Student: What surface does this 77-residue minibinder cover on its target, a muconolactone isomerase domain-containing protein from the TACK group?

The target: MKFLILQQIDREVPIEMWTKLLPAQFKYYDDLEKEGKIEVSYHLIGRKGNLLIVNVDSDEELSSIIGEDPFFFHSKREVYPLTTRETHKKSLKKLLKRDEPLTGRQ

The starting binder: SELEEAVRELLELVGRDDSPAARRLKELAEEALEAYERGDPEYFQSSGRYALDATDEEIEAFKRVLYAFDREARRRQ

Tutor: It covers helices and loops around target Phe73, Met17 and His74, bordered by charged side chains. Every structure and binding outcome here is computed, not measured. Each round alters the template, the best design so far. Residues are the binder's unless I assign them to the target.

Student: In the model, do Ser47Tyr and Ile59Tyr tighten or loosen the complex?

Tutor: They loosen it greatly. Loop Ser47 hydrogen-bonds to target Glu68, and Ile59 in helix 3 touches target Phe73. Tyrosines may crowd these sites, but no reliable pose emerges.

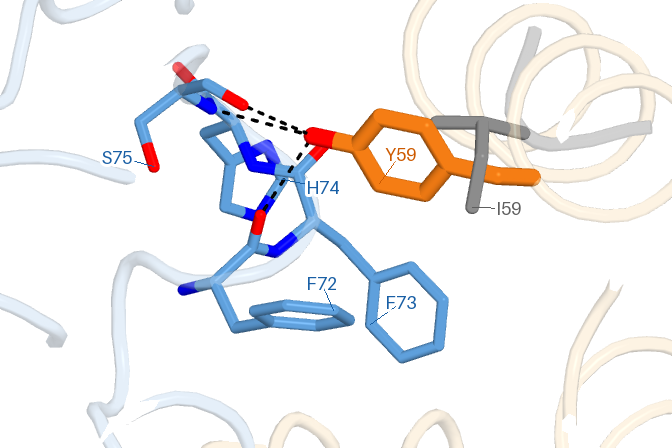
Ile59Tyr near target Phe73 and His74, with the old side chain gray, the new orange and target residues blue. Here and below, any dashes link polar atoms that lie close in one sampled model; the text follows the consensus of the predictions, so the two can differ.

Student: How does Leu25Tyr with Arg74Ser rank against the template?

Tutor: Far below in predicted binding. Leu25 in helix 2 normally meets target Phe73, and Arg74 in helix 3 meets target Glu16. The variant's placement is uncertain, and either swap could be responsible.

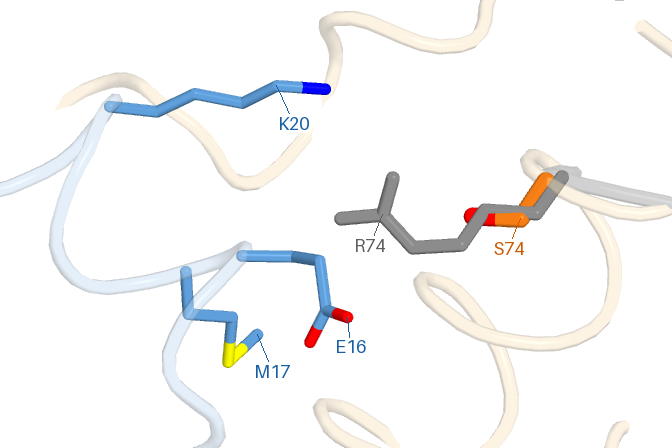
Arg74Ser overlaid on the earlier pose, near target Glu16, Met17 and Lys20.

Student: Do Tyr43Trp and Ser46Ile make a stronger binder?

Tutor: Yes, predicted stronger, and both enter the template. Loop position 43 has no steady contact either way. Ser46 only grazes target Glu68, whereas Ile46 rests against target Phe73. Covering that ring plausibly helps, though neither swap is isolated.

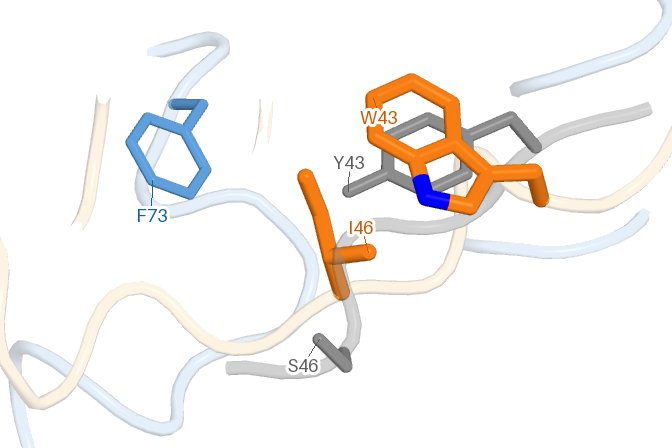
Ser46Ile and Tyr43Trp with target Phe73, the old binder overlaid on the new pose.

Student: With Ala51Lys and Arg74Ser, would binding strengthen?

Tutor: No, it is expected to weaken sharply, with no trustworthy pose. Loop Ala51 touches target Phe73, where a long, charged lysine probably fits poorly. Arg74's side chain goes too, so the cause is unresolved.

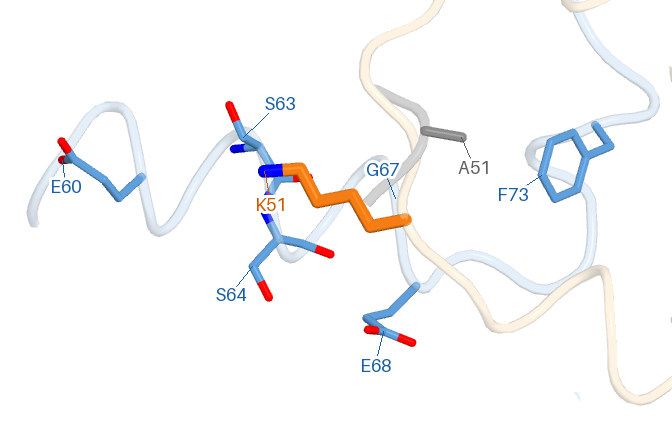
Ala51Lys overlaid on the earlier pose, near target Ser64, Gly67 and Phe73.

Student: Does Asp53Ser tighten or loosen the modelled complex?

Tutor: It loosens it severely, leaving the pose uncertain. Asp53 has no steady target partner, so contacts don't explain this. Perhaps it shapes its loop.

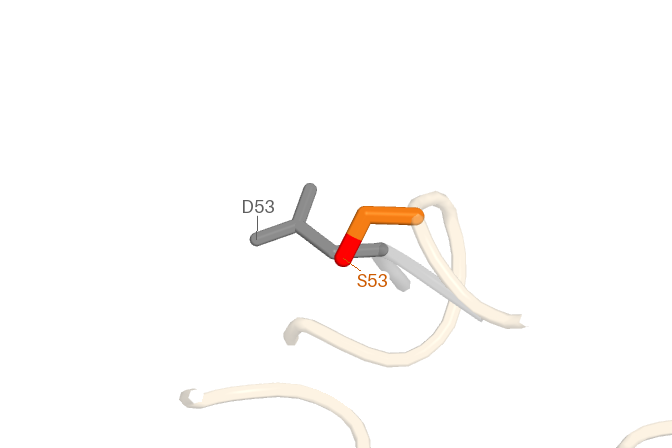
Asp53Ser, with no target residue close enough to draw.

Student: Where do Asp18Pro and Gln45Leu rank?

Tutor: Above the template in predicted binding, so both loop swaps stay. Position 18 remains without steady contact. Gln45 merely brushes target Lys20 and Leu21, while Leu45 nestles against both. Leucine probably suits their hydrocarbon portions, although proline could also help by stiffening its loop.

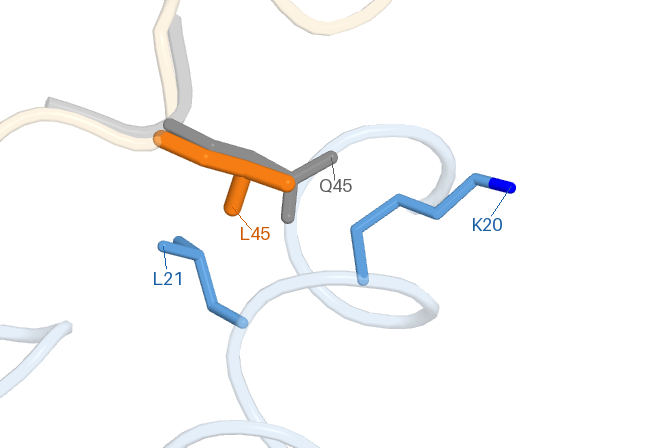
Gln45Leu beside target Lys20 and Leu21.

Student: Is the variant with Phe44Met and Phe62Asn stronger?

Tutor: No, it is predicted to be far weaker and docks unreliably. Loop Phe44 covers target Met17, Lys20 and Leu21, and Phe62 in helix 3 meets target Phe73. Removing both rings probably costs hydrophobic packing.

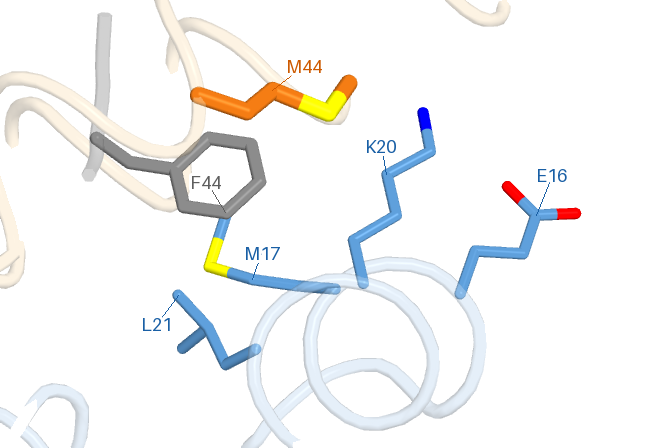
Phe44Met beside target Met17, Lys20 and Leu21.

Student: If the binder carried Ala51Leu and Asp70Val, would binding improve?

Tutor: No, computed binding weakens. Leu51 still touches target Phe73. In helix 3, Val70 trades target Pro14 for target Glu16 and Met17, removing a charge repulsion. But Leu25 loses target Phe73 and Lys63 loses its salt bridge to target Glu12, perhaps outweighing the gains.

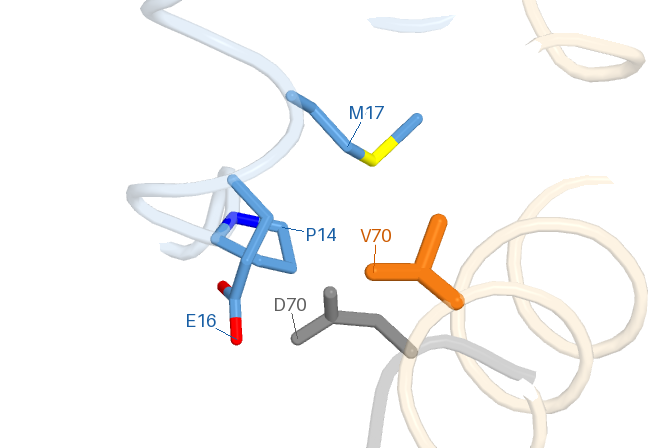
Asp70Val near target Pro14, Glu16 and Met17.

Student: Does Ala73Glu tighten or loosen the predicted complex?

Tutor: It tightens it and joins the template. Neither residue at this helix 3 position steadily touches the target in this comparison, so contacts leave the gain unexplained.

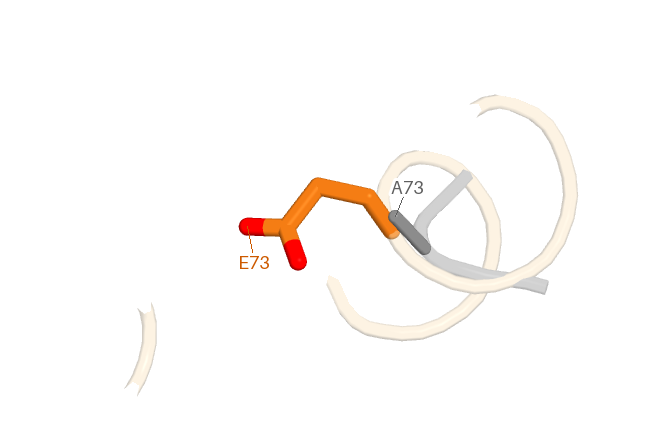
Ala73Glu, with no target residue within drawing range.

Student: How should Tyr67His rank?

Tutor: Far below the template, by prediction. From helix 3, Tyr67 spans target Glu12, Val13, Pro14, Met17 and His74, hydrogen-bonding to the last. Histidine keeps only target Glu12, and seems too short to fill the site.

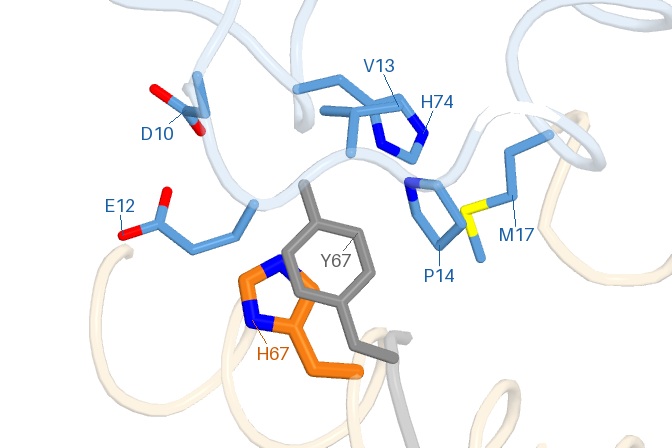
Tyr67His among target Glu12, Pro14, Met17 and His74.

Student: Is Tyr67Asp a stronger binder?

Tutor: No, much weaker in the model. Aspartate forms a salt bridge with target Arg11 but gives up tyrosine's contacts. Both replacements suggest that this site needs the large ring, and perhaps its hydroxyl.

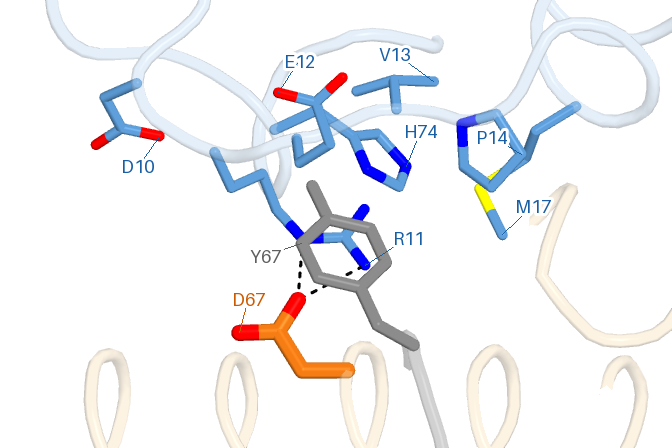
Tyr67Asp among target Arg11, Pro14, Met17 and His74.

Student: Would Phe44Leu with Ile59Met strengthen binding?

Tutor: No, predicted binding falls steeply. Met59 preserves contact with target Phe73, but Leu44 loses target Met17 and only skims target Lys20 and Leu21. That points toward the missing ring without clearing methionine.

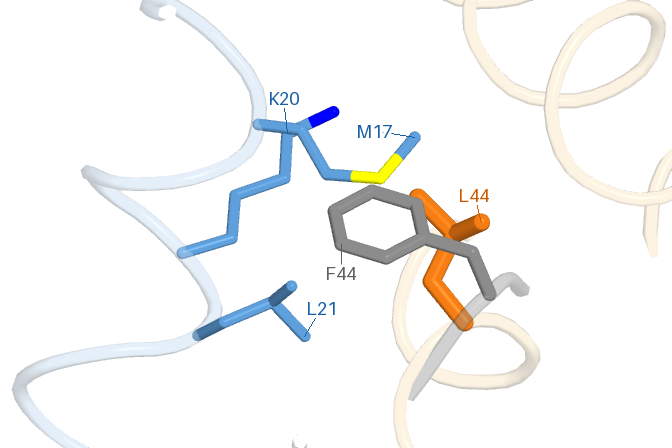
Phe44Leu beside target Met17, Lys20 and Leu21.

Student: Do Glu42Tyr and Ser47Phe tighten or loosen things?

Tutor: The modelled complex loosens greatly, with no dependable pose. These loop swaps remove the groups that form a salt bridge to target Lys20 and a hydrogen bond to target Glu68, respectively. Bulky rings may be poor substitutes.

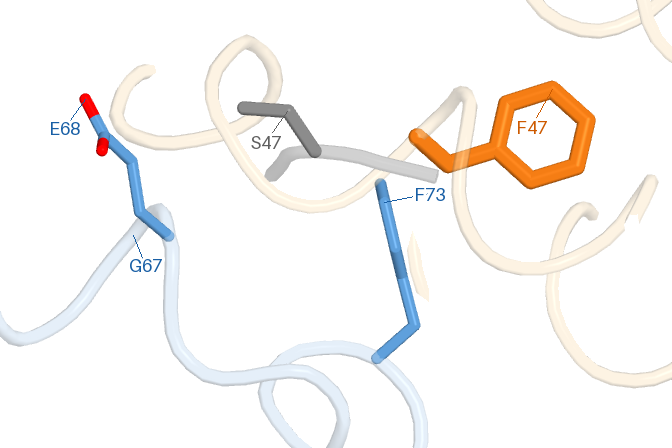
Ser47Phe near target Gly67, Glu68 and Phe73.

Student: Where does Lys26Ala with Phe69Leu rank?

Tutor: Above the template in computed binding, and both carry forward. Neither position, in helices 2 and 3 respectively, has steady target contact before or after. Elsewhere, Leu45 shifts from target Leu21 to target Ala24, and Lys63 gains target Phe73 as Leu28 loses it. The helices may settle differently.

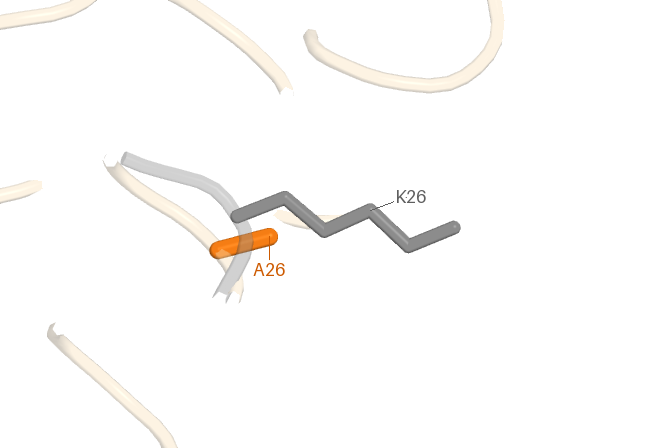
Lys26Ala, with no target residue near enough to show.

Student: Do Gly48Val and Arg74Tyr give a stronger binder?

Tutor: No, far weaker by prediction, with uncertain placement. Loop Gly48 makes a backbone-to-backbone hydrogen bond with target Gly67, a close approach that valine may obstruct. Tyrosine also cannot replace Arg74's salt bridge to target Glu16.

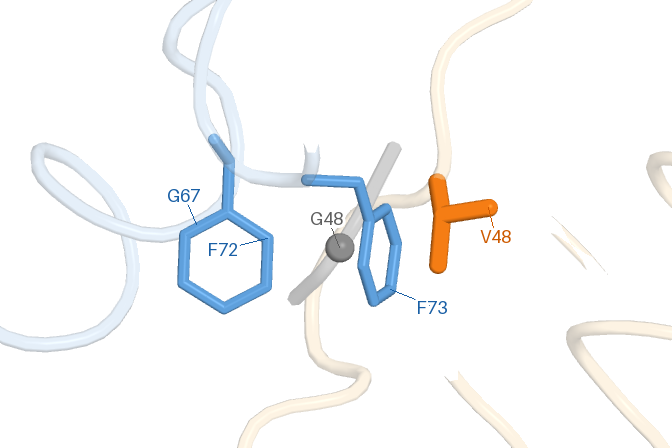
Gly48Val near target Gly67, Phe72 and Phe73.

Student: With Asp70Tyr and Glu73Ala, would binding get stronger?

Tutor: No, it is expected to drop sharply. Tyr70 lies against target Pro14, Glu16 and Met17 and hydrogen-bonds to that glutamate. However, Asp70 and Glu73 both form salt bridges with target Lys20 in the current template, and losing those may cost more.

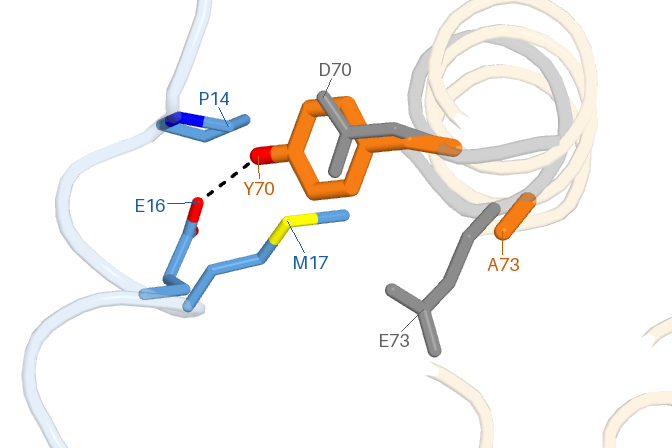
Asp70Tyr and Glu73Ala with target Pro14, Glu16 and Met17, the old binder overlaid on the new pose.

Student: Do Phe62Ala and Glu73Phe tighten or loosen the computed complex?

Tutor: They loosen it greatly. Ala62 still touches target Phe73 but offers less surface. The binder's new phenylalanine finds no steady partner, and the bridge to target Lys20 disappears. Either loss could matter.

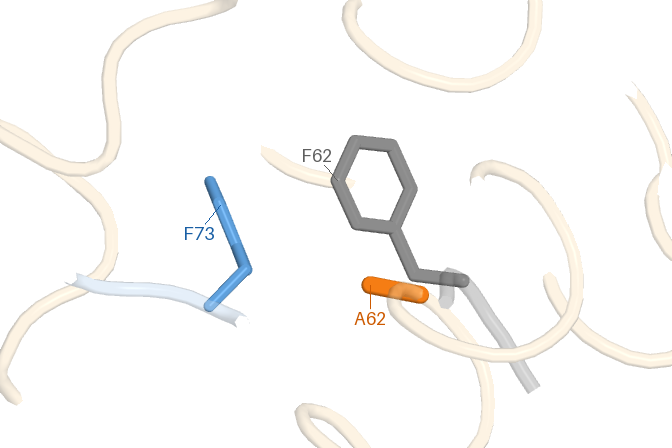
Phe62Ala beside target Phe73.

Student: How does Glu60Met with Glu73Phe rank?

Tutor: Far below the template in predicted binding. Met60 in helix 3 escapes repulsion from target Asp10 and Glu12 but forfeits a salt bridge to target Lys76. Position 73 again loses target Lys20. Neither replacement makes steady contact, so the lost bridges may dominate.

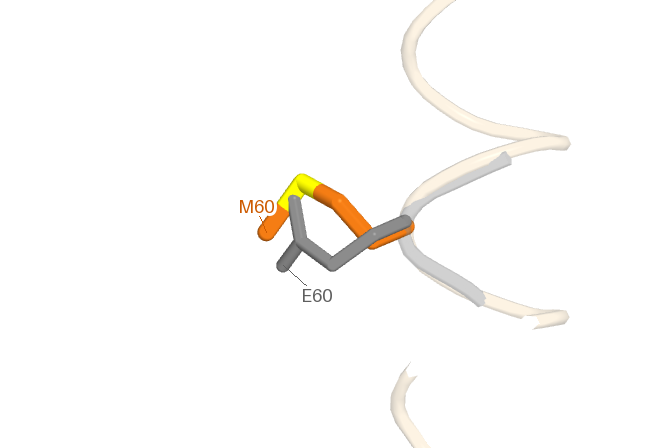
Glu60Met, the old binder overlaid on the new pose, with no target residue in range.

Student: Is Ile46Trp a stronger binder?

Tutor: No, it is predicted to bind about as well, so isoleucine stays. Tryptophan only grazes target Phe73, while Leu28 regains contact with that ring, possibly compensating.

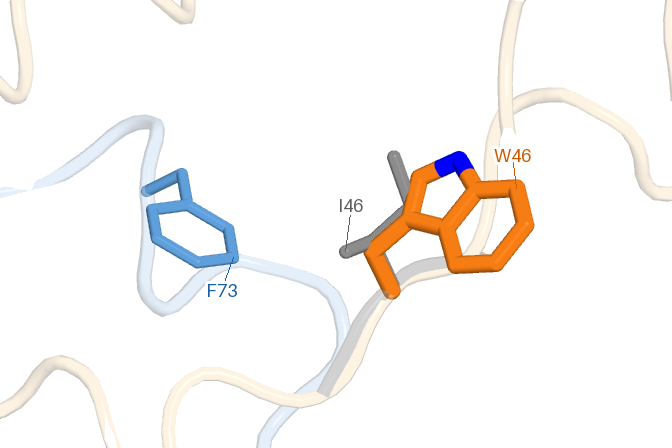
Ile46Trp beside target Phe73.

Student: Which design comes out best overall?

Tutor: The one carrying Asp18Pro, Lys26Ala, Tyr43Trp, Gln45Leu, Ser46Ile, Phe69Leu and Ala73Glu. Its predicted binding is far better than the start's, with a confidently modelled interface where Trp43 now touches target Met17.

Its sequence: SELEEAVRELLELVGRDPSPAARRLAELAEEALEAYERGDPEWFLISGRYALDATDEEIEAFKRVLYALDREERRRQ

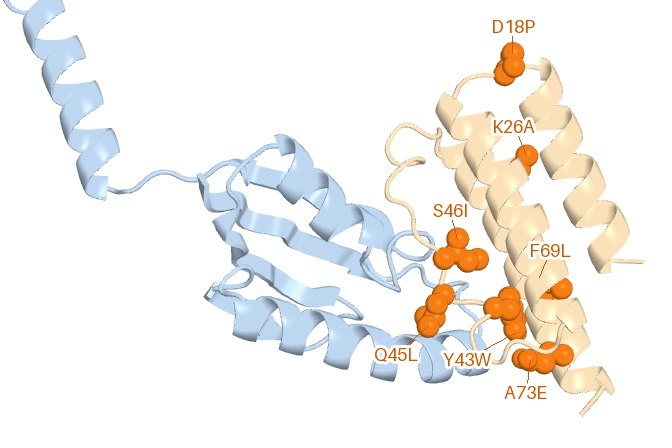
The final complex, target pale blue and binder pale orange, with side chains that differ from the start as orange spheres.

Student: What does this target want from a binder?

Tutor: The predictions favor hydrophobic cover around target Phe73, from Leu25, Ile46, Ala51 and Phe62, with Leu45 and Leu52 extending the packing. They favor large aromatics at Phe44 and Tyr67 around target Met17, and small Ser47 and Gly48 hydrogen-bonding to target Glu68 and Gly67. Charges complete the rim: Glu60 meets target Lys76, Lys63 meets target Asp10 and Glu12, Asp70 and Glu73 meet target Lys20, and Arg74 meets target Glu16.

They disfavor shrinking the aromatics, enlarging positions 47, 48 and 51, or trading salt bridges for bulk, though much of that evidence comes from paired swaps. They also favor keeping Asp53, so a residue without target contacts is not automatically free to change.